# Side-chain choices for a minibinder against nicotinamide-nucleotide amidase

The target, a nicotinamide-nucleotide amidase sequence from Bacillota: MKEEIVDFLLNKKMHITTVESCTGGMLASEIVSVPGASEVFNEGYVTYSAEAKERIVGVSHETIEKYNVVSENVAAEMAKGGAKISGADIAVSITGLAGPSGGTEYIPVGTVCIGIYFDGNIYTERYIFGGYREKIRRSAVEKAFLMLKNILGI

The starting minibinder, 83 residues long: GAAAQADRRRKAAAKLVRQMQEFSREHDDVTVEEDDVLASIMVKLVDFLLAGEKADPATYTELRAAYQTIRAQILERQRRDRQ

Predicted starting complex, target first:
Amino acid sequence: MKEEIVDFLLNKKMHITTVESCTGGMLASEIVSVPGASEVFNEGYVTYSAEAKERIVGVSHETIEKYNVVSENVAAEMAKGGAKISGADIAVSITGLAGPSGGTEYIPVGTVCIGIYFDGNIYTERYIFGGYREKIRRSAVEKAFLMLKNILGI
Amino acid sequence: GAAAQADRRRKAAAKLVRQMQEFSREHDDVTVEEDDVLASIMVKLVDFLLAGEKADPATYTELRAAYQTIRAQILERQRRDRQ
């Protein structure tokens, strides 16, 4: 998946950025593992705290208060903000609860929201992955690539 | 009444979420496809919880059946993989 995405971006002369929370840089790491990634990836952001989301990528405080940091609304603003700051054609955002603690009945451990900014549109999805912390983080990265492939038509 | 019925459905759905979380922790070798199905059921169960009294009563039954199907598929695949 990552190779197909990087090849597509190289061919189209497009740039991608990332705005990660619970994945802590894993999405960016997968992108840069592909030869040629320096031509399509200049920067990624790890906005691990709510404050960092507000300060670095411009997520509104009101959105975080109203919807929780783990929400499609916050993921959308992370992706839009990441695209704006970086100038990338595509931004992929991930915010979620990898656990083992911090879940509620309505936002259980494993809840992950993914946002994608592309071509003036913002796409969001919400998932609840099972397993322990590392599995949830890996699932989030894999699903971000799947979602991006579908949006790009590849 | 309606409130009591909604509370029973909420409790049943919350219990199923916990059962699915435990299953997922015990079965960390799910494929990408299996993970996607489980995640879809989980998010729909949480949406059912959020809907409260507005929730469609049939939704829990449908999601429980979907879970039992994917659970059985995962267990059968794991059995084949061990052979």

The target's site centres on a strand running from Arg126 to Phe129. Around it lie a loop carrying Glu105, Tyr106, Pro108 and Val109, another spanning Gly130 to Tyr132, and a helical surface from Lys135 to Leu146. The binder faces this site with its helices 1 and 2. Every structure and binding outcome here comes from computation rather than measurement.

## 1. What does R10K do in helix 1?

R10K gives a far poorer predicted binder than the start. Arg10 forms a salt bridge with the target's Glu105, whereas the lysine candidate cannot be placed reliably on the target. The charge is unchanged, so arginine's reach or its forked hydrogen-bonding tip may be what matters.

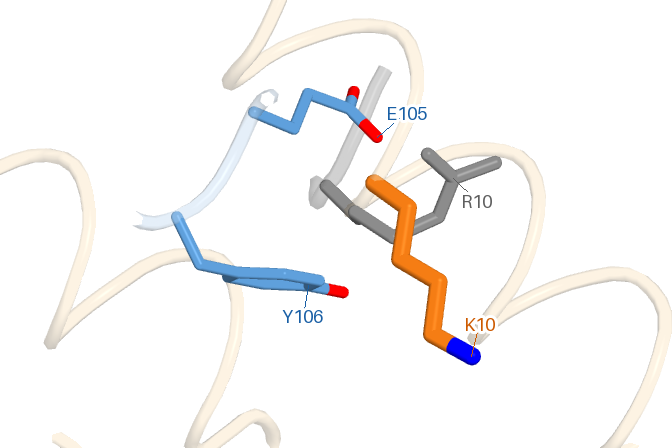
R10K overlaid on the earlier pose by target Glu105 and Tyr106, with the old side chain gray, the new one orange and target residues blue. Dashes in these pictures mark polar contacts in a single prediction; only those that persist from model to model count as bonds in the text.

## 2. How does V46Y fare in helix 2?

This candidate is also a much poorer predicted binder. Val46 nestles against the target's Tyr106, Pro108 and Ile128. With tyrosine, no dependable bound arrangement emerges, perhaps because the ring is too large for that space.

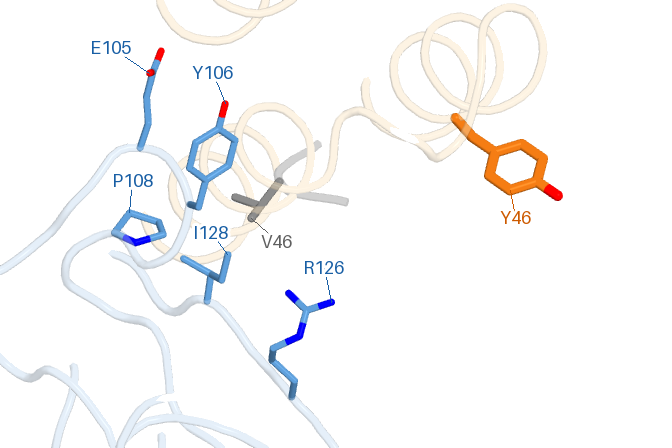
V46Y overlaid on the earlier pose, near target Tyr106, Pro108 and Ile128.

## 3. What comes of adding a hydroxyl with A39S?

A39S makes a far better predicted binder and is carried forward. On helix 2, Ala39 touches the target's Phe129, while Ser39 hydrogen-bonds to the backbone of its Ile128. The small hydroxyl probably satisfies an exposed polar group on the strand without crowding it.

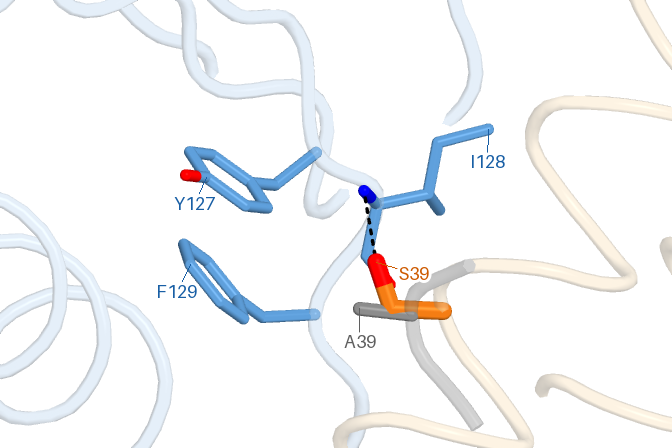
A39S beside target Tyr127, Ile128 and Phe129.

## 4. Does L49M change the fit of helix 2?

The result is a better predicted binder, so L49M is kept too. Leu49 contacts the target's Tyr106, and Met49 reaches both that ring and Glu105, although the binder's Val46 loses touch with target Ile128. A longer, more flexible side chain may follow this loop more closely.

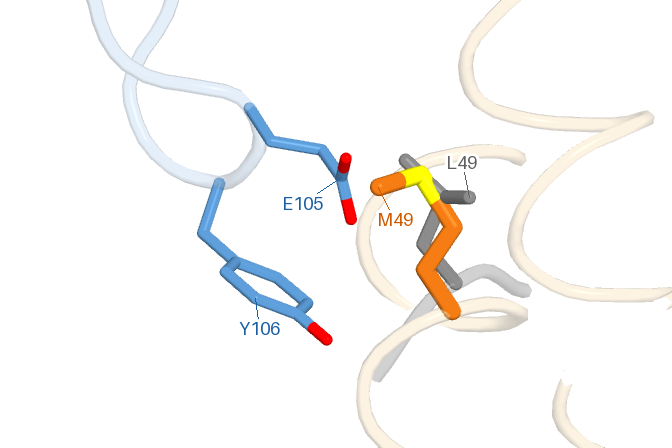
L49M beside target Glu105 and Tyr106.

## 5. What if Q21D puts an acid on helix 1?

Predicted binding is about level with the best design so far, and Gln21 stays. Its hydrogen bond to the target's backbone at Val109 gives way to one from Asp21 to Gly131. Contacts also shift elsewhere, and the gains and losses seem to cancel.

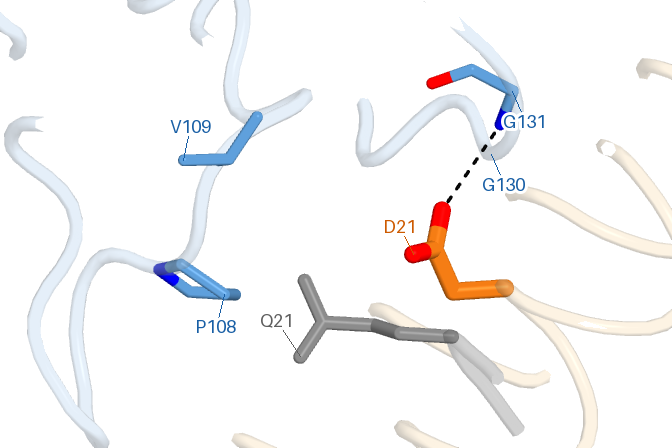
Q21D near target Val109, Gly130 and Gly131.

## 6. How does the site take the ring of V46F?

V46F yields a far poorer predicted binder. Val46 now leans on the target's Tyr106, whereas Phe46 meets Pro108 and Ile128 instead. The binder's Met49 also loses its contacts with target Glu105 and Tyr106. Together with V46Y, this suggests that a bulky ring disturbs the fit against the loop.

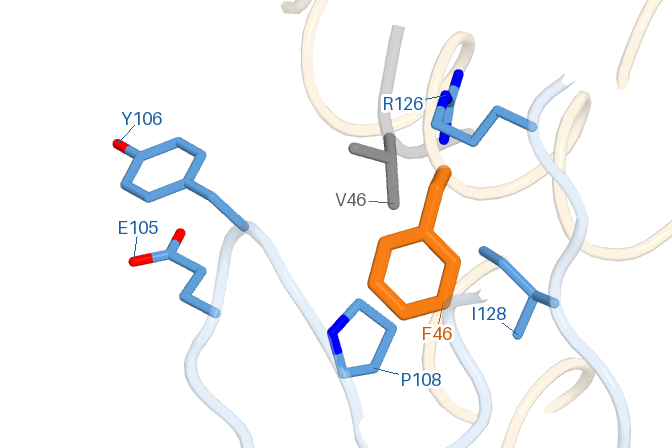
V46F among target Tyr106, Pro108 and Ile128.

## 7. What happens when R25M removes a charge?

The candidate is a comparable predicted binder and is not adopted. Arg25, on helix 1, only grazes the target's Gly131 and Tyr132. Met25 rests against them more fully, but the added contact brings no clear gain.

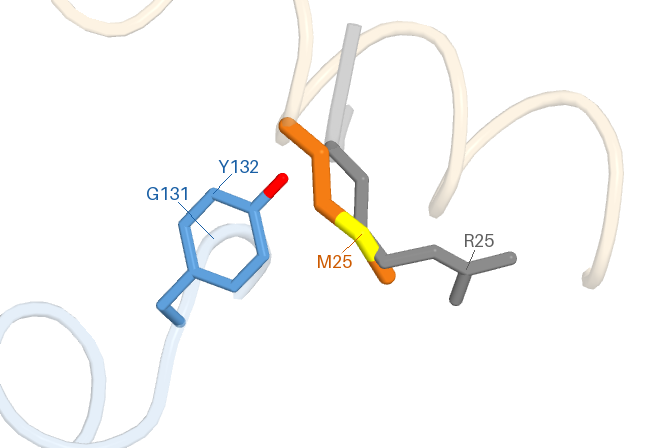
R25M beside target Gly131 and Tyr132.

## 8. Does the extra carbon of D35E matter?

It does: D35E gives a better predicted binder and joins the design. On helix 2, Asp35 forms a salt bridge with the target's Lys135 and a hydrogen bond to its Gly130 backbone. Glu35 keeps the bridge, bonds to Ser139 instead and lies against Phe129. Its longer reach appears to outweigh coming near the target's negatively charged Glu142.

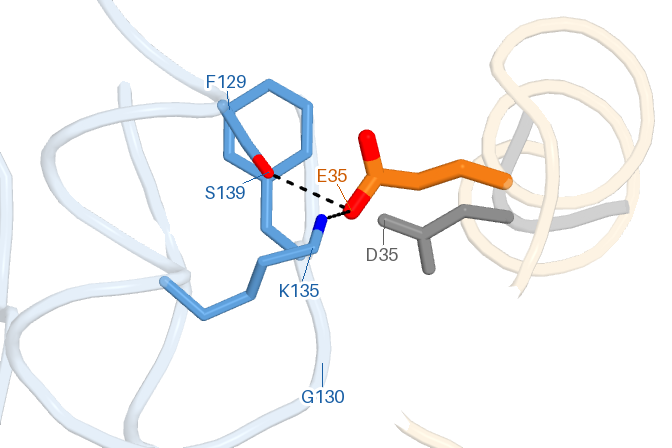
D35E among target Phe129, Gly130, Lys135 and Ser139.

## 9. What follows from S24K on helix 1?

With S24K, the design is a much poorer predicted binder. Either residue touches the target's Gly130, but with lysine the binder's Glu35 loses its links to target Lys135 and Ser139. The long, positive side chain may shift the binder or compete for Glu35.

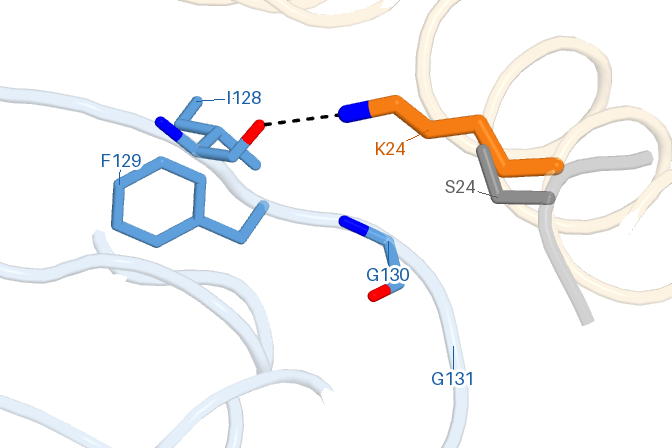
S24K near target Phe129, Gly130 and Gly131.

## 10. How does R25L compare?

R25L produces a better predicted binder and is retained. Leu25 meets the target's Gly131 and Tyr132, just as Arg25 does, so the contacts alone do not explain the gain. Since methionine made little difference, leucine's branched shape is a likelier reason than loss of charge alone.

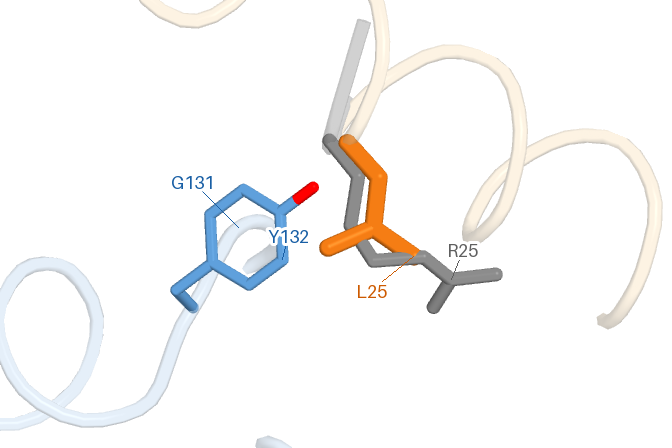
R25L beside target Gly131 and Tyr132.

## 11. What does S39D do at the target's strand?

This is a poorer predicted binder than the best design so far. Asp39 keeps serine's hydrogen bond to the target's Ile128 backbone and adds contact with Tyr127. The cost may lie in shielding a charged group from water.

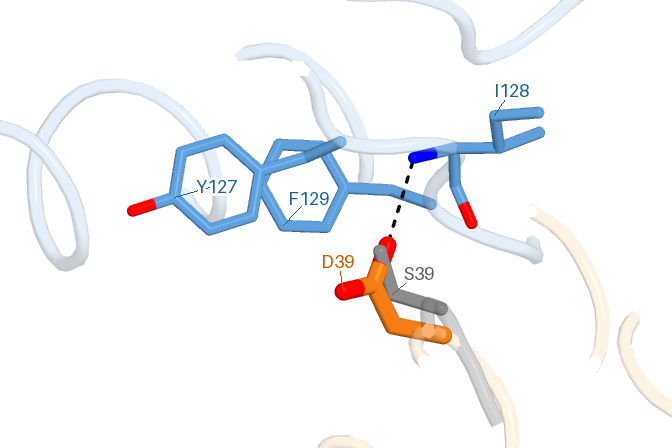
S39D beside target Tyr127, Ile128 and Phe129.

## 12. Does V17L make a difference in helix 1?

Predicted binding hardly moves, and Val17 remains. Both valine and leucine sit against the target's Pro108. The larger residue finds no new partner, while the binder's Ala14 loses contact with target Glu105.

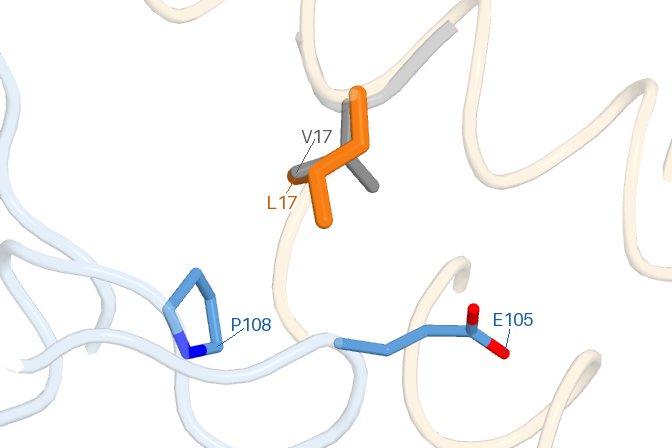
V17L near target Glu105 and Pro108.

## 13. What if D47F trades an acid for a ring?

D47F leaves a poorer predicted binder. Asp47, on helix 2, forms a salt bridge with the target's Arg126, whereas Phe47 simply lies against it. The binder's Glu35 also switches its hydrogen bond from target Ser139 to the Gly130 backbone. Aromatic rings can pair with arginine, but an opposite charge seems to suit this one better.

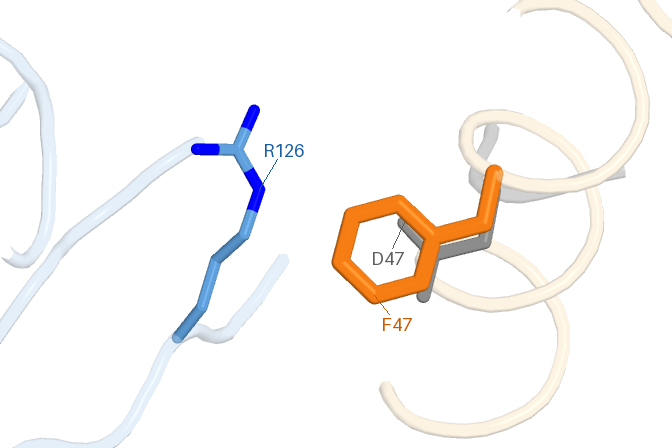
D47F beside target Arg126.

## 14. Is helix 2 sensitive to L50I?

The candidate is a similar predicted binder, so Leu50 is left in place. Both isomers touch the target's Tyr106, which apparently accepts either branching pattern here.

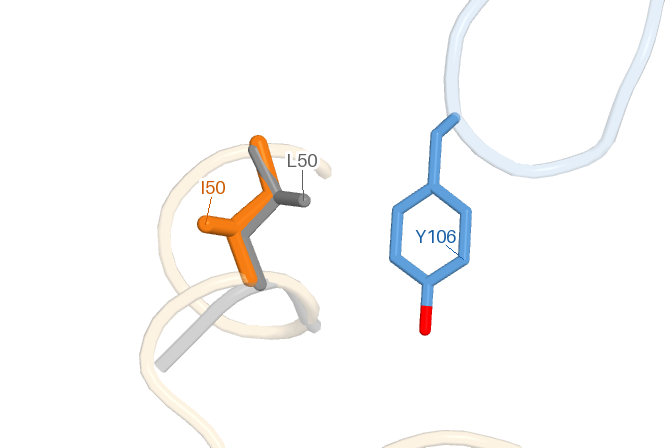
L50I beside target Tyr106.

## 15. Where does S39M lead?

It leads to a far poorer predicted binder. Met39 spreads over the target's Tyr127, Ile128 and Phe129 but gives up serine's backbone hydrogen bond. The binder's Glu35 also parts from target Phe129 and Ser139. Broader contact probably cannot repay the lost bond and the disturbed neighbour.

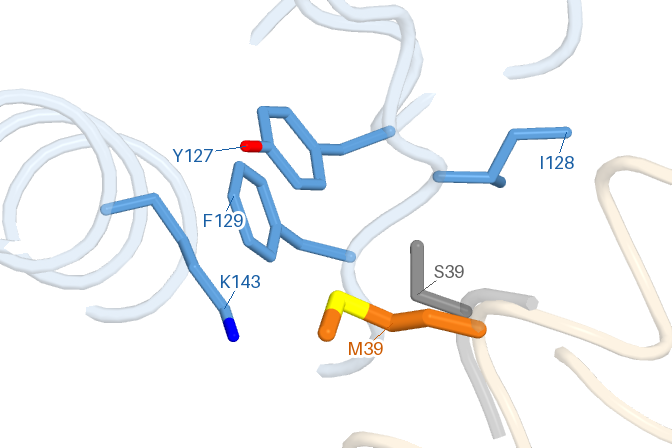
S39M near target Tyr127, Ile128, Phe129 and Lys143.

## 16. What is the effect of V32T in helix 2?

V32T is an equivalent predicted binder and is not carried forward. Val32 just brushes the target's Glu142 and Leu146, while Thr32 hydrogen-bonds to Glu142. That bond may do little more than replace one with water.

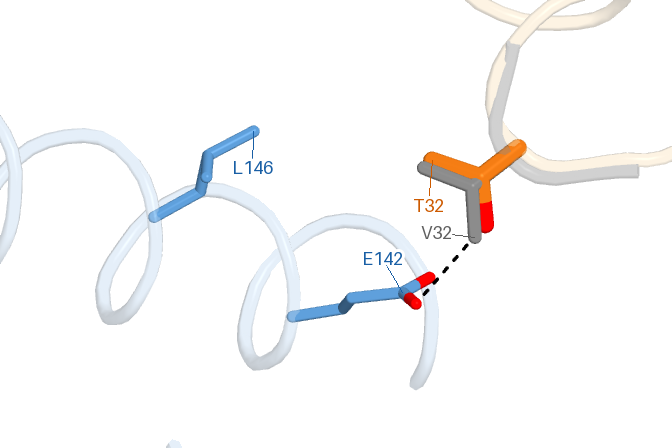
V32T beside target Glu142 and Leu146.

## 17. How does V17I fare?

Predicted binding is essentially unchanged, and valine stays. Ile17 contacts the target's Pro108, as valine and leucine do, suggesting that any of these aliphatic side chains will serve.

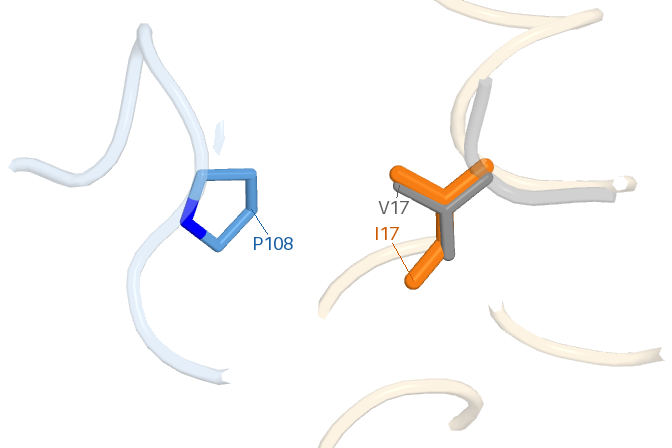
V17I beside target Pro108.

## 18. What does one more carbon do in V46L?

V46L makes a poorer predicted binder and is set aside. Leu46 keeps valine's contacts with the target's Tyr106 and Pro108 and adds Ile128, so lost contacts do not explain the result. The penalty is milder than with either aromatic ring, which fits a space with little room beyond valine.

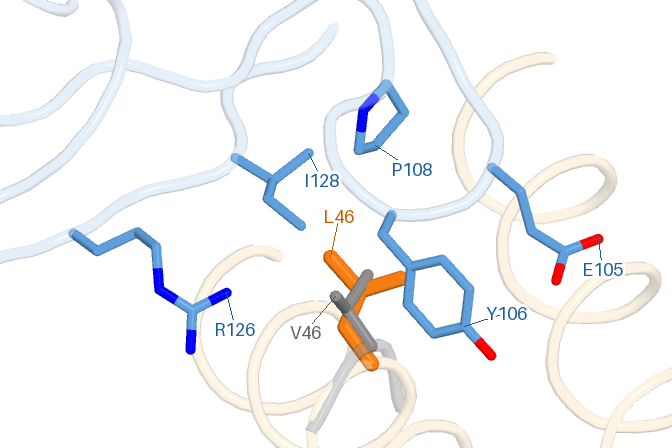
V46L among target Tyr106, Pro108 and Ile128.

## The best design and what the target favors

The best candidate overall is A39S/L49M/D35E/R25L, a far better predicted binder than the start, with a confidently modelled interface.

Its sequence: GAAAQADRRRKAAAKLVRQMQEFSLEHDDVTVEEEDVLSSIMVKLVDFMLAGEKADPATYTELRAAYQTIRAQILERQRRDRQ

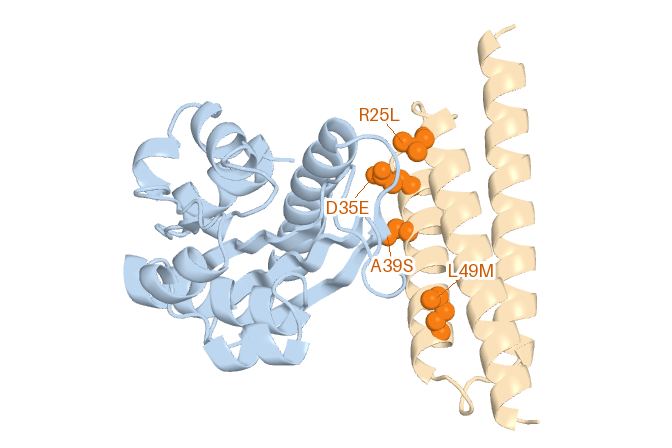
The final complex, with the target pale blue, the binder pale orange and side chains that differ from the start as orange spheres.

The predictions favor matching the target's charges: binder Arg10 with Glu105, Glu35 with Lys135, and Asp47 with Arg126. Shape counts alongside charge, since arginine is preferred to lysine at 10 and glutamate to aspartate at 35. Against the target's strand, they favor a small, neutral hydrogen-bonding residue, Ser39. The binder's Met42 and Val43 also cover that strand, and Asp36 pairs with target Lys143, though these positions were not varied.

Against the target's loops, the preferred binder residues are a compact Val46, a flexible Met49 and a branched Leu25. Binder positions 17, 21, 32 and 50 tolerate the mutations tried. The predictions argue against enlarging position 46, placing aspartate or methionine at 39, putting lysine at 24, or replacing the acid at 47 with phenylalanine.